# Editing a nanobody against TerB

The target is the tellurite resistance protein TerB from Cytophagales, possibly a single domain of it. The site is a largely hydrophobic surface of helices and adjoining loops.

Target sequence: MLDFQKKKQLGILVKIAMVDDEFADEERATIAKISSRYGATPQELEEIINSPTINESLAPMTMVEKMNFMMDCMLVILADNMVTSSEEYFARQIAGKLGFRQEVIAFLIENKEVERDQMRELMIPYLIPGH

Starting nanobody: EVQLQESGGGLVQAGGSLRLSCAASGSISSNYVMGWYRQAPGKQREVVAVIFPDGSLYYVDSVKGRFTISRDNAKNTVYLQMNSLKPEDTAVYYCNVIFPGPNPRAEWGKGTLVTVSS

Predicted complex (target, then binder):
Amino acid sequence: MLDFQKKKQLGILVKIAMVDDEFADEERATIAKISSRYGATPQELEEIINSPTINESLAPMTMVEKMNFMMDCMLVILADNMVTSSEEYFARQIAGKLGFRQEVIAFLIENKEVERDQMRELMIPYLIPGH
Amino acid sequence: EVQLQESGGGLVQAGGSLRLSCAASGSISSNYVMGWYRQAPGKQREVVAVIFPDGSLYYVDSVKGRFTISRDNAKNTVYLQMNSLKPEDTAVYYCNVIFPGPNPRAEWGKGTLVTVSS
């Protein structure tokens, strides 16, 4: 069962996946894996996919939650090893709202093979102090 | 090349205090991000406190108001003052330095054990 914060986050991931066109198979599989980790039922995921209402106001997040969510955004974007300009644009907007320098997106793309725990550590310099 | 060494860990009663030190060998640029992390048995390593080059600080909520990170650039040393210690603070504490340049990487210390007895 999704909490309110995770429901908002999953909605944003779905919007990223759908930004240019239909929901690609690789992106759909990636979102299904993430939704399972979030504790979503298949029914909850389908509801979000069919009616992706996104509240752009995310609840306050810890430093670790911001990094985890940003990495999940990049998992969706990189699901088929291709990045569209629309996906990159939305990712940069999300990074800004979370308090990351926009350069974090290029960094994450260039370092997509880095293990998740290690990547979280390497993302810290991209946080904007006081945001 | 930078090598990091933590010290100051040990056994302490709940409510007590410890001060951890992390000495860096070699020259450290003023652009480095330094921090303290901890890992309890069977858990993932978590960030505790970070000090940015401009003096900005981050603390995980569970230590806010109890722990203070500081840096002495002349001694190439970062500190973690830990007050009002709780059994939940028991962990191996690691310091690190993160190099944010075009080849970003993290250098880690070997860790120092902190045990807080109830």

Residues are numbered sequentially along each chain, not by an antibody scheme. All structures here come from models, and their effects on binding are predicted rather than measured.

Initially, the binder's CDR loops cover target Met63, Phe107, Ile124, Pro125 and Pro129, while framework Arg45 forms a salt bridge with target Glu121. Each candidate edits the incumbent, the best design so far, and is compared with it. Edited residues always belong to the binder.

## Candidate 1

Val33→Asp with Val50→Glu is expected to hurt. In the incumbent, these valines rest against target Pro125 and Ile124, respectively. The candidate cannot be placed reliably on the target, plausibly because burying carboxylates against hydrocarbon strips them of water without offering a polar partner.

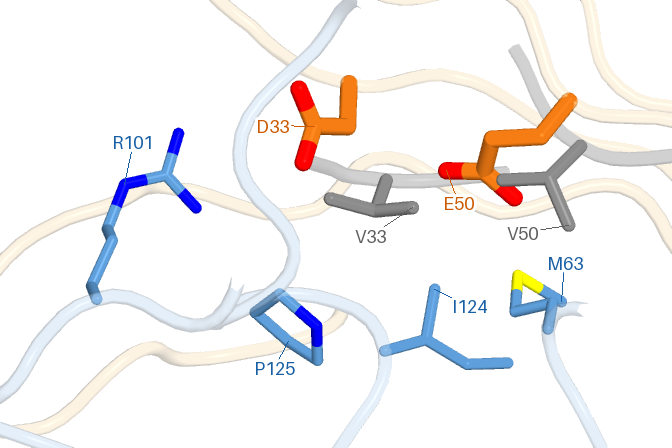
Val33→Asp and Val50→Glu near target Ile124 and Pro125, with old side chains gray, new ones orange and target residues blue. Only one of the repeated predictions is pictured each time, with dashes for its possible hydrogen bonds; the discussion ignores those that don't recur across predictions.

## Candidate 2

Pairing Val50→Gly with Ile98→Phe should also hurt. Val50 meets target Ile124, and Ile98 in CDR3 meets both Ile124 and Pro125. No dependable pose emerges. Glycine may leave a cavity, and phenylalanine may crowd its neighbors, but the effects cannot be separated.

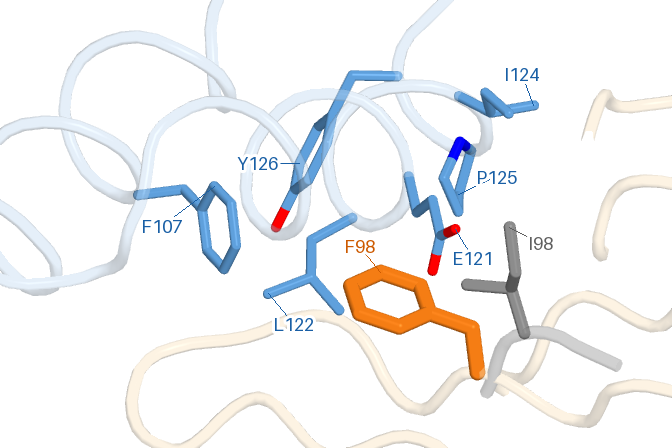
Ile98→Phe with target Leu122, Ile124 and Pro125.

## Candidate 3

Tyr58→Met and Asn103→Arg together are expected to help greatly. In CDR2, Tyr58 reaches only target Met63, whereas flexible, nonpolar methionine also reaches Leu127 and Pro129. Neither residue at 103 engages the target consistently.

Elsewhere, binder Gln44 gains a hydrogen bond to target Asp117, binder Val47 meets Ile124, and binder Phe52 trades Ile124 for Pro125. Methionine's wider reach is an appealing explanation, though it is not tested alone. Both edits enter the incumbent.

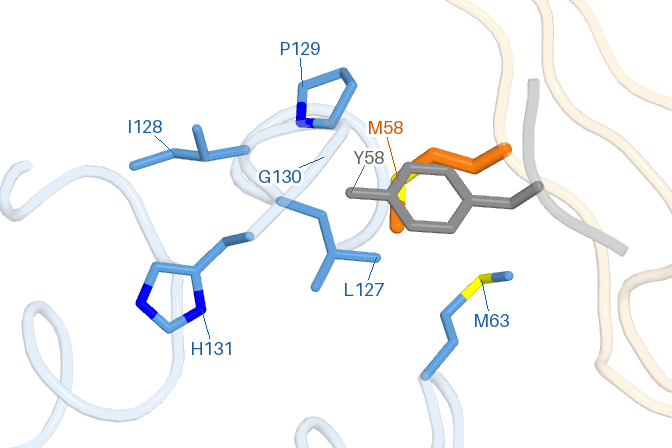
Tyr58→Met with target Met63, Leu127 and Pro129.

## Candidate 4

The combination of Phe52→Leu, Ser56→Tyr and Pro102→Gly is predicted to hurt badly. Phe52 lies against target Pro125 and Pro129, Ser56 adjoins Pro129, and Pro102 only grazes Glu110 and Asn111. The candidate's placement is uncertain. Losing an aromatic face, adding bulk at 56 or loosening CDR3 could each contribute.

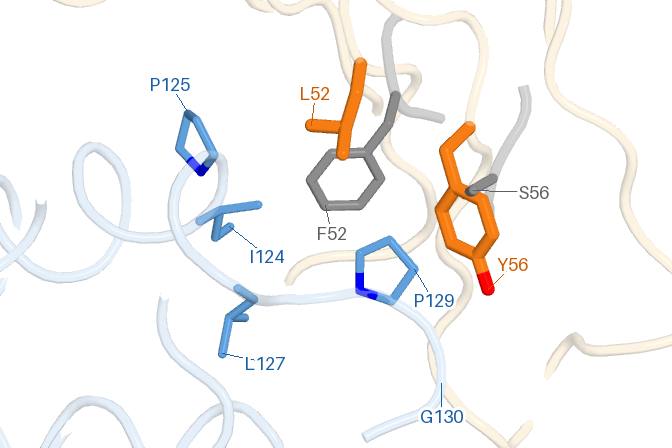
Phe52→Leu and Ser56→Tyr near target Pro125 and Pro129.

## Candidate 5

With Phe52→Leu and Ile98→Pro, the expectation is that binding is severely hurt. Both original side chains touch target Pro125, and the replacements yield no trustworthy complex. Proline also removes a backbone hydrogen-bond donor, which might disturb the base of CDR3.

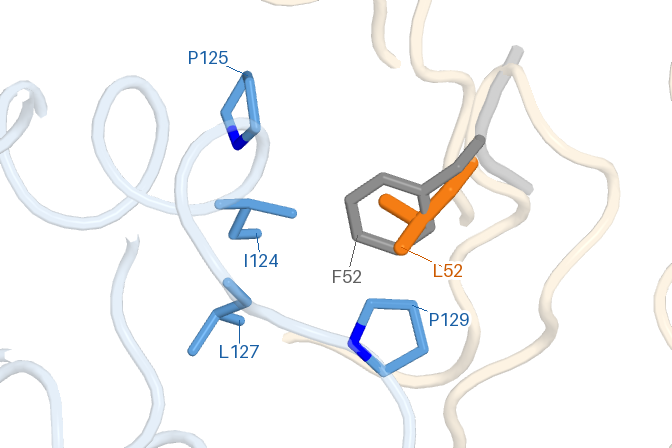
Phe52→Leu with target Pro125, Leu127 and Pro129.

## Candidate 6

Ser56→Val, Tyr59→Pro and Ile98→Val are jointly expected to hurt a great deal. Position 56 loses its contact with target Pro129, while 59 still just brushes Met63. Val98 keeps target Pro125 and adds Leu122, and binder Pro104 gains Asn111.

However, the salt bridge from binder Arg45 to target Glu121 disappears. That loss may outweigh the new contacts, though it cannot be traced to one edit.

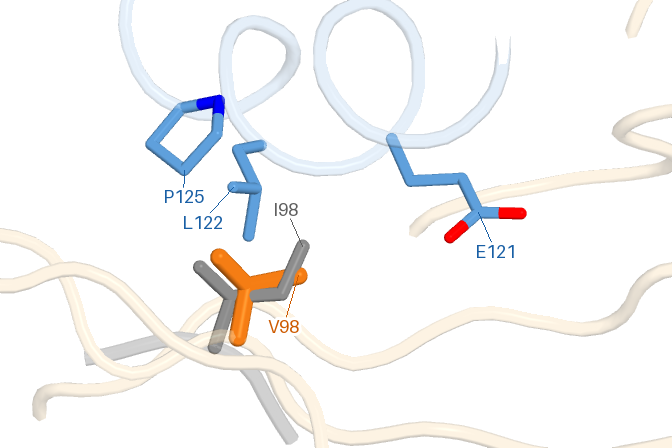
Ile98→Val with target Glu121, Leu122 and Pro125.

## Candidate 7

Leu57→Trp, Met58→Trp and Gly101→Met should leave binding about level. Leu57 only skims target Pro129, but Trp57 lies against Gly130 and His131 and makes a backbone-to-backbone hydrogen bond with Gly130. Trp58 keeps target Met63 and Leu127 but loses Pro129. Position 101 gives up faint contacts with target Phe107 and Tyr126.

The pose shifts. Binder Phe52 gains target Leu127, Ile98 gains Ile124, and Trp108 hydrogen-bonds to Glu121. Meanwhile, binder Tyr37 leaves Ile124 and Gln44 loses its bond to Asp117. Gains and losses appear to cancel, and the incumbent stays.

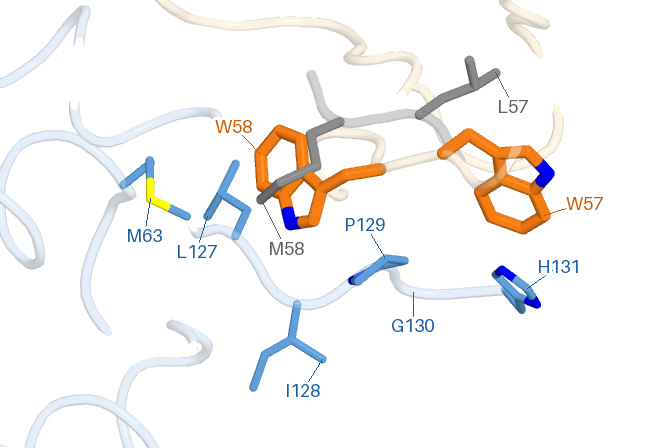
Leu57→Trp and Met58→Trp with target Met63, Leu127, Gly130 and His131.

## Candidate 8

Combining Met58→Tyr with Pro104→Ala is expected to hurt substantially. The restored tyrosine keeps target Met63 but loses Leu127 and Pro129, and the small alanine keeps Phe107 but loses Leu122. A new backbone hydrogen bond between binder Pro102 and target Asn111 apparently cannot compensate. This fits a preference for methionine at 58, although alanine may share the blame.

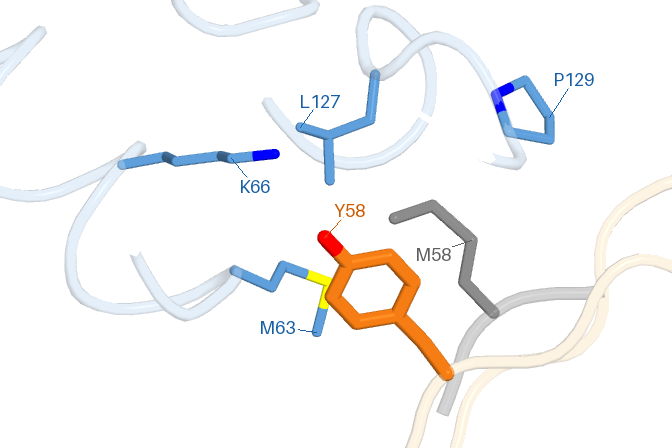
Met58→Tyr with target Met63, Leu127 and Pro129.

## Candidate 9

Phe52→Leu, Ile98→Ala and Pro100→Gln are predicted to hurt heavily. All three original residues meet target Pro125, and the candidate finds no convincing pose. Shrinking two side chains and making the third polar probably dismantles the nonpolar enclosure around that proline.

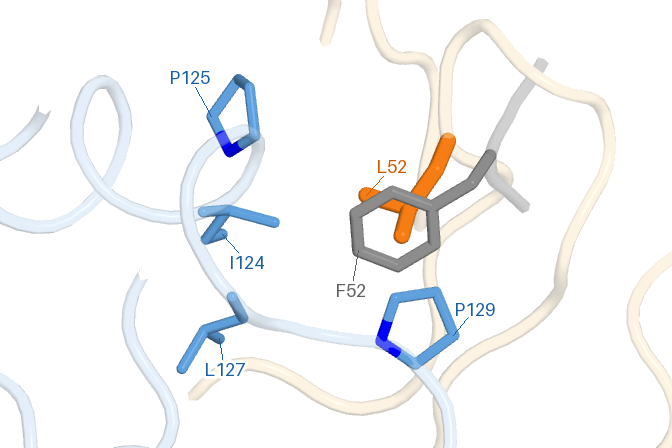
Phe52→Leu near target Ile124, Pro125 and Pro129.

## Candidate 10

Ser56→Ile alongside Pro104→Leu should hurt considerably. Ser56 sits against target Pro129, and Pro104 against Phe107 and Leu122. The new arrangement is too uncertain to interpret. Every larger residue tried at 56 accompanies a steep decline, hinting at limited room, though other edits are always present.

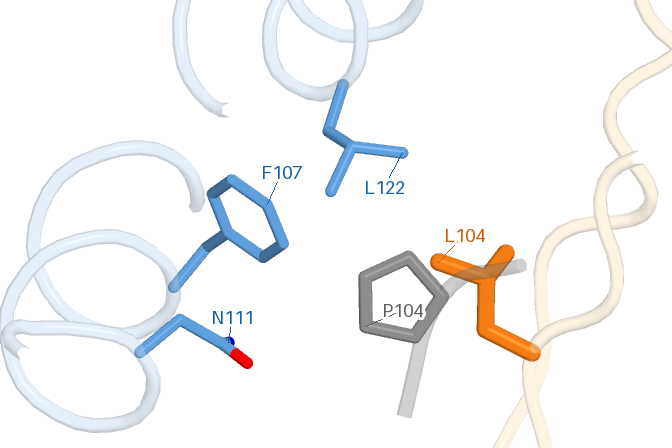
Pro104→Leu, laid onto the incumbent's pose, with target Phe107, Asn111 and Leu122.

## Candidate 11

Making Phe52→Leu and Ile98→Leu is expected to hurt sharply. The incumbent's contacts from these positions to target Pro125 and Pro129 give way to an unreliable pose, even though both edits preserve hydrophobicity. Leu52 recurs in poor candidates with different partners, suggesting that this spot needs a broad ring.

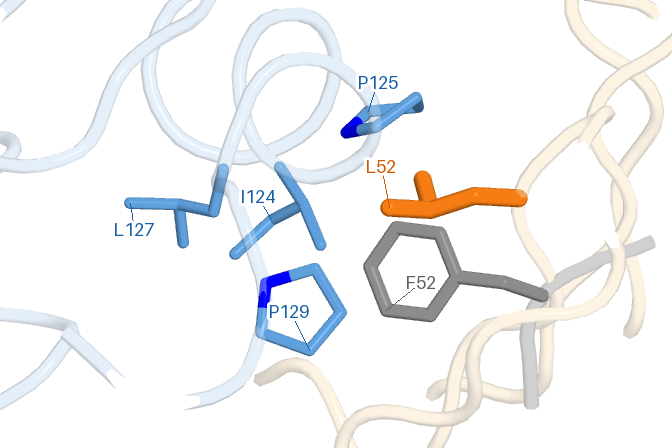
Phe52→Leu beside target Pro125 and Pro129.

## Candidate 12

Predictions have Phe52→Met with Pro100→Leu hurting binding. Leu100 preserves the contact with target Pro125, but Met52 meets Ile124 in place of Pro125 and Pro129. Proline rings often stack well against aromatic faces, which methionine lacks.

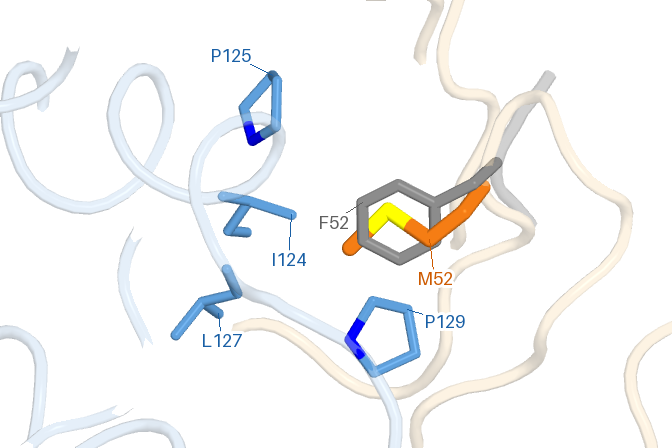
Phe52→Met with target Ile124, Pro125 and Pro129.

## Candidate 13

Phe52→Trp with Leu57→Ser is expected to help. Tryptophan retains target Pro125 and Pro129, adds Ile124 and Leu127, and hydrogen-bonds to the Pro125 backbone. Ser57, like leucine, hardly reaches Pro129.

Binder Gln44 loses its bond to target Asp117, and binder Val47 leaves Ile124. The indole's larger face and NH donor probably outweigh those losses, though the edit is not isolated. This candidate becomes the incumbent.

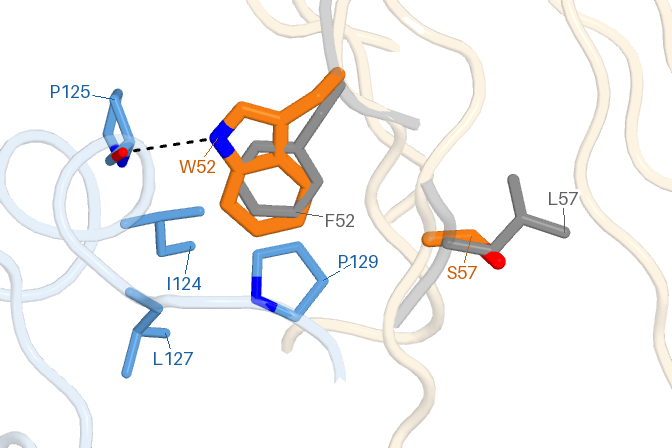
Phe52→Trp and Leu57→Ser with target Ile124, Pro125, Leu127 and Pro129.

## Candidate 14

Together, Ile98→Leu, Pro100→Ile and Pro104→Leu should hurt. In this incumbent, Ile98 meets target Leu122, Ile124 and Pro125; leucine drops Ile124. Ile100 has only a glancing contact with Pro125, while Leu104 adds target Asn111 and Leu122 to Phe107. The binder's Gln44 and Val47 regain target Asp117 and Ile124, respectively.

The contacts alone do not explain the decline. Replacing two prolines may make CDR3 less rigid.

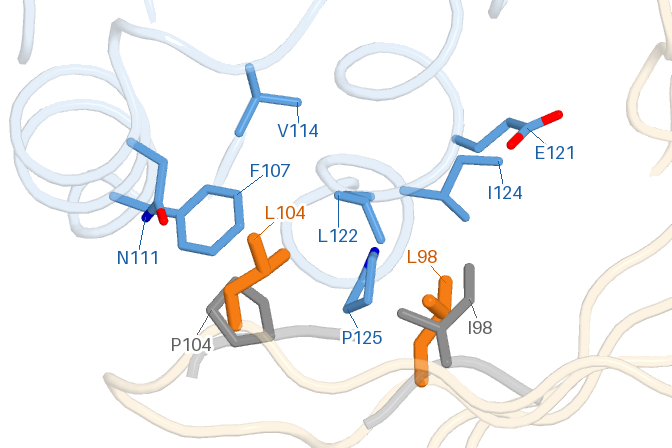
Ile98→Leu and Pro104→Leu with target Phe107, Asn111, Leu122 and Pro125.

## Candidate 15

Ser57→Pro, Ile98→Val and Gly101→Ser are collectively expected to help. Val98 keeps target Leu122 and Pro125 but releases Ile124. Positions 57 and 101 lose their marginal contacts with target Pro129 and Tyr126, respectively.

These contacts do not account for the gain, although proline and the loss of glycine could steady the loops. Val98 also appears in candidate 6, so its value is uncertain. All three edits are kept.

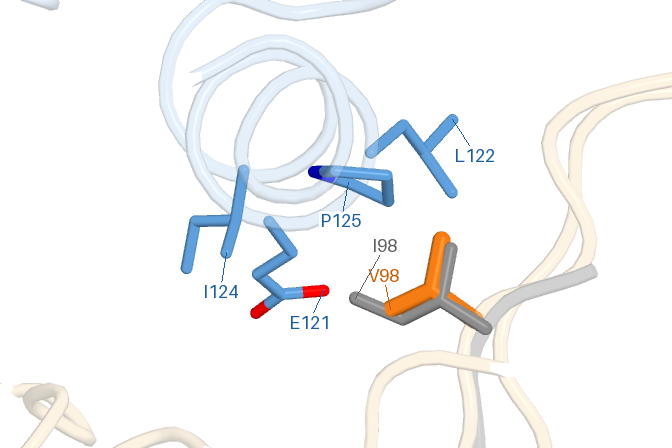
Ile98→Val with target Leu122, Ile124 and Pro125.

## The resulting design

Candidate 15 is the best overall, with a confidently modelled interface and far better predicted binding than the start. It carries Phe52→Trp, Leu57→Pro, Tyr58→Met, Ile98→Val, Gly101→Ser and Asn103→Arg.

Final sequence: EVQLQESGGGLVQAGGSLRLSCAASGSISSNYVMGWYRQAPGKQREVVAVIWPDGSPMYVDSVKGRFTISRDNAKNTVYLQMNSLKPEDTAVYYCNVVFPSPRPRAEWGKGTLVTVSS

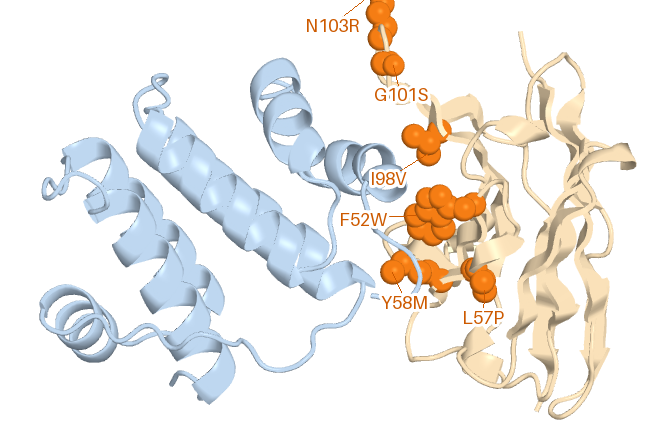
The final complex, with the target pale blue, the binder pale orange and side chains that differ from the start as orange spheres.

## What the target wants

The predictions favor close nonpolar packing around target Ile124, Pro125, Leu127 and Pro129. On the binder, that means a large aromatic at 52, preferably tryptophan, and compact branched side chains at 33, 50 and 98. Methionine at 58 bridges target Met63 and Leu127, while a small serine at 56 fits beside Pro129.

They also favor keeping binder Pro100, binder Pro104 against target Phe107, and the Arg45 salt bridge to target Glu121, which binder Tyr37 and Trp108 also touch.

The changes to avoid appear to be acids at 33 and 50, nonaromatic residues at 52, bulk at 56 and drastic reshaping at 98. Because every candidate combines edits, these preferences remain inferences.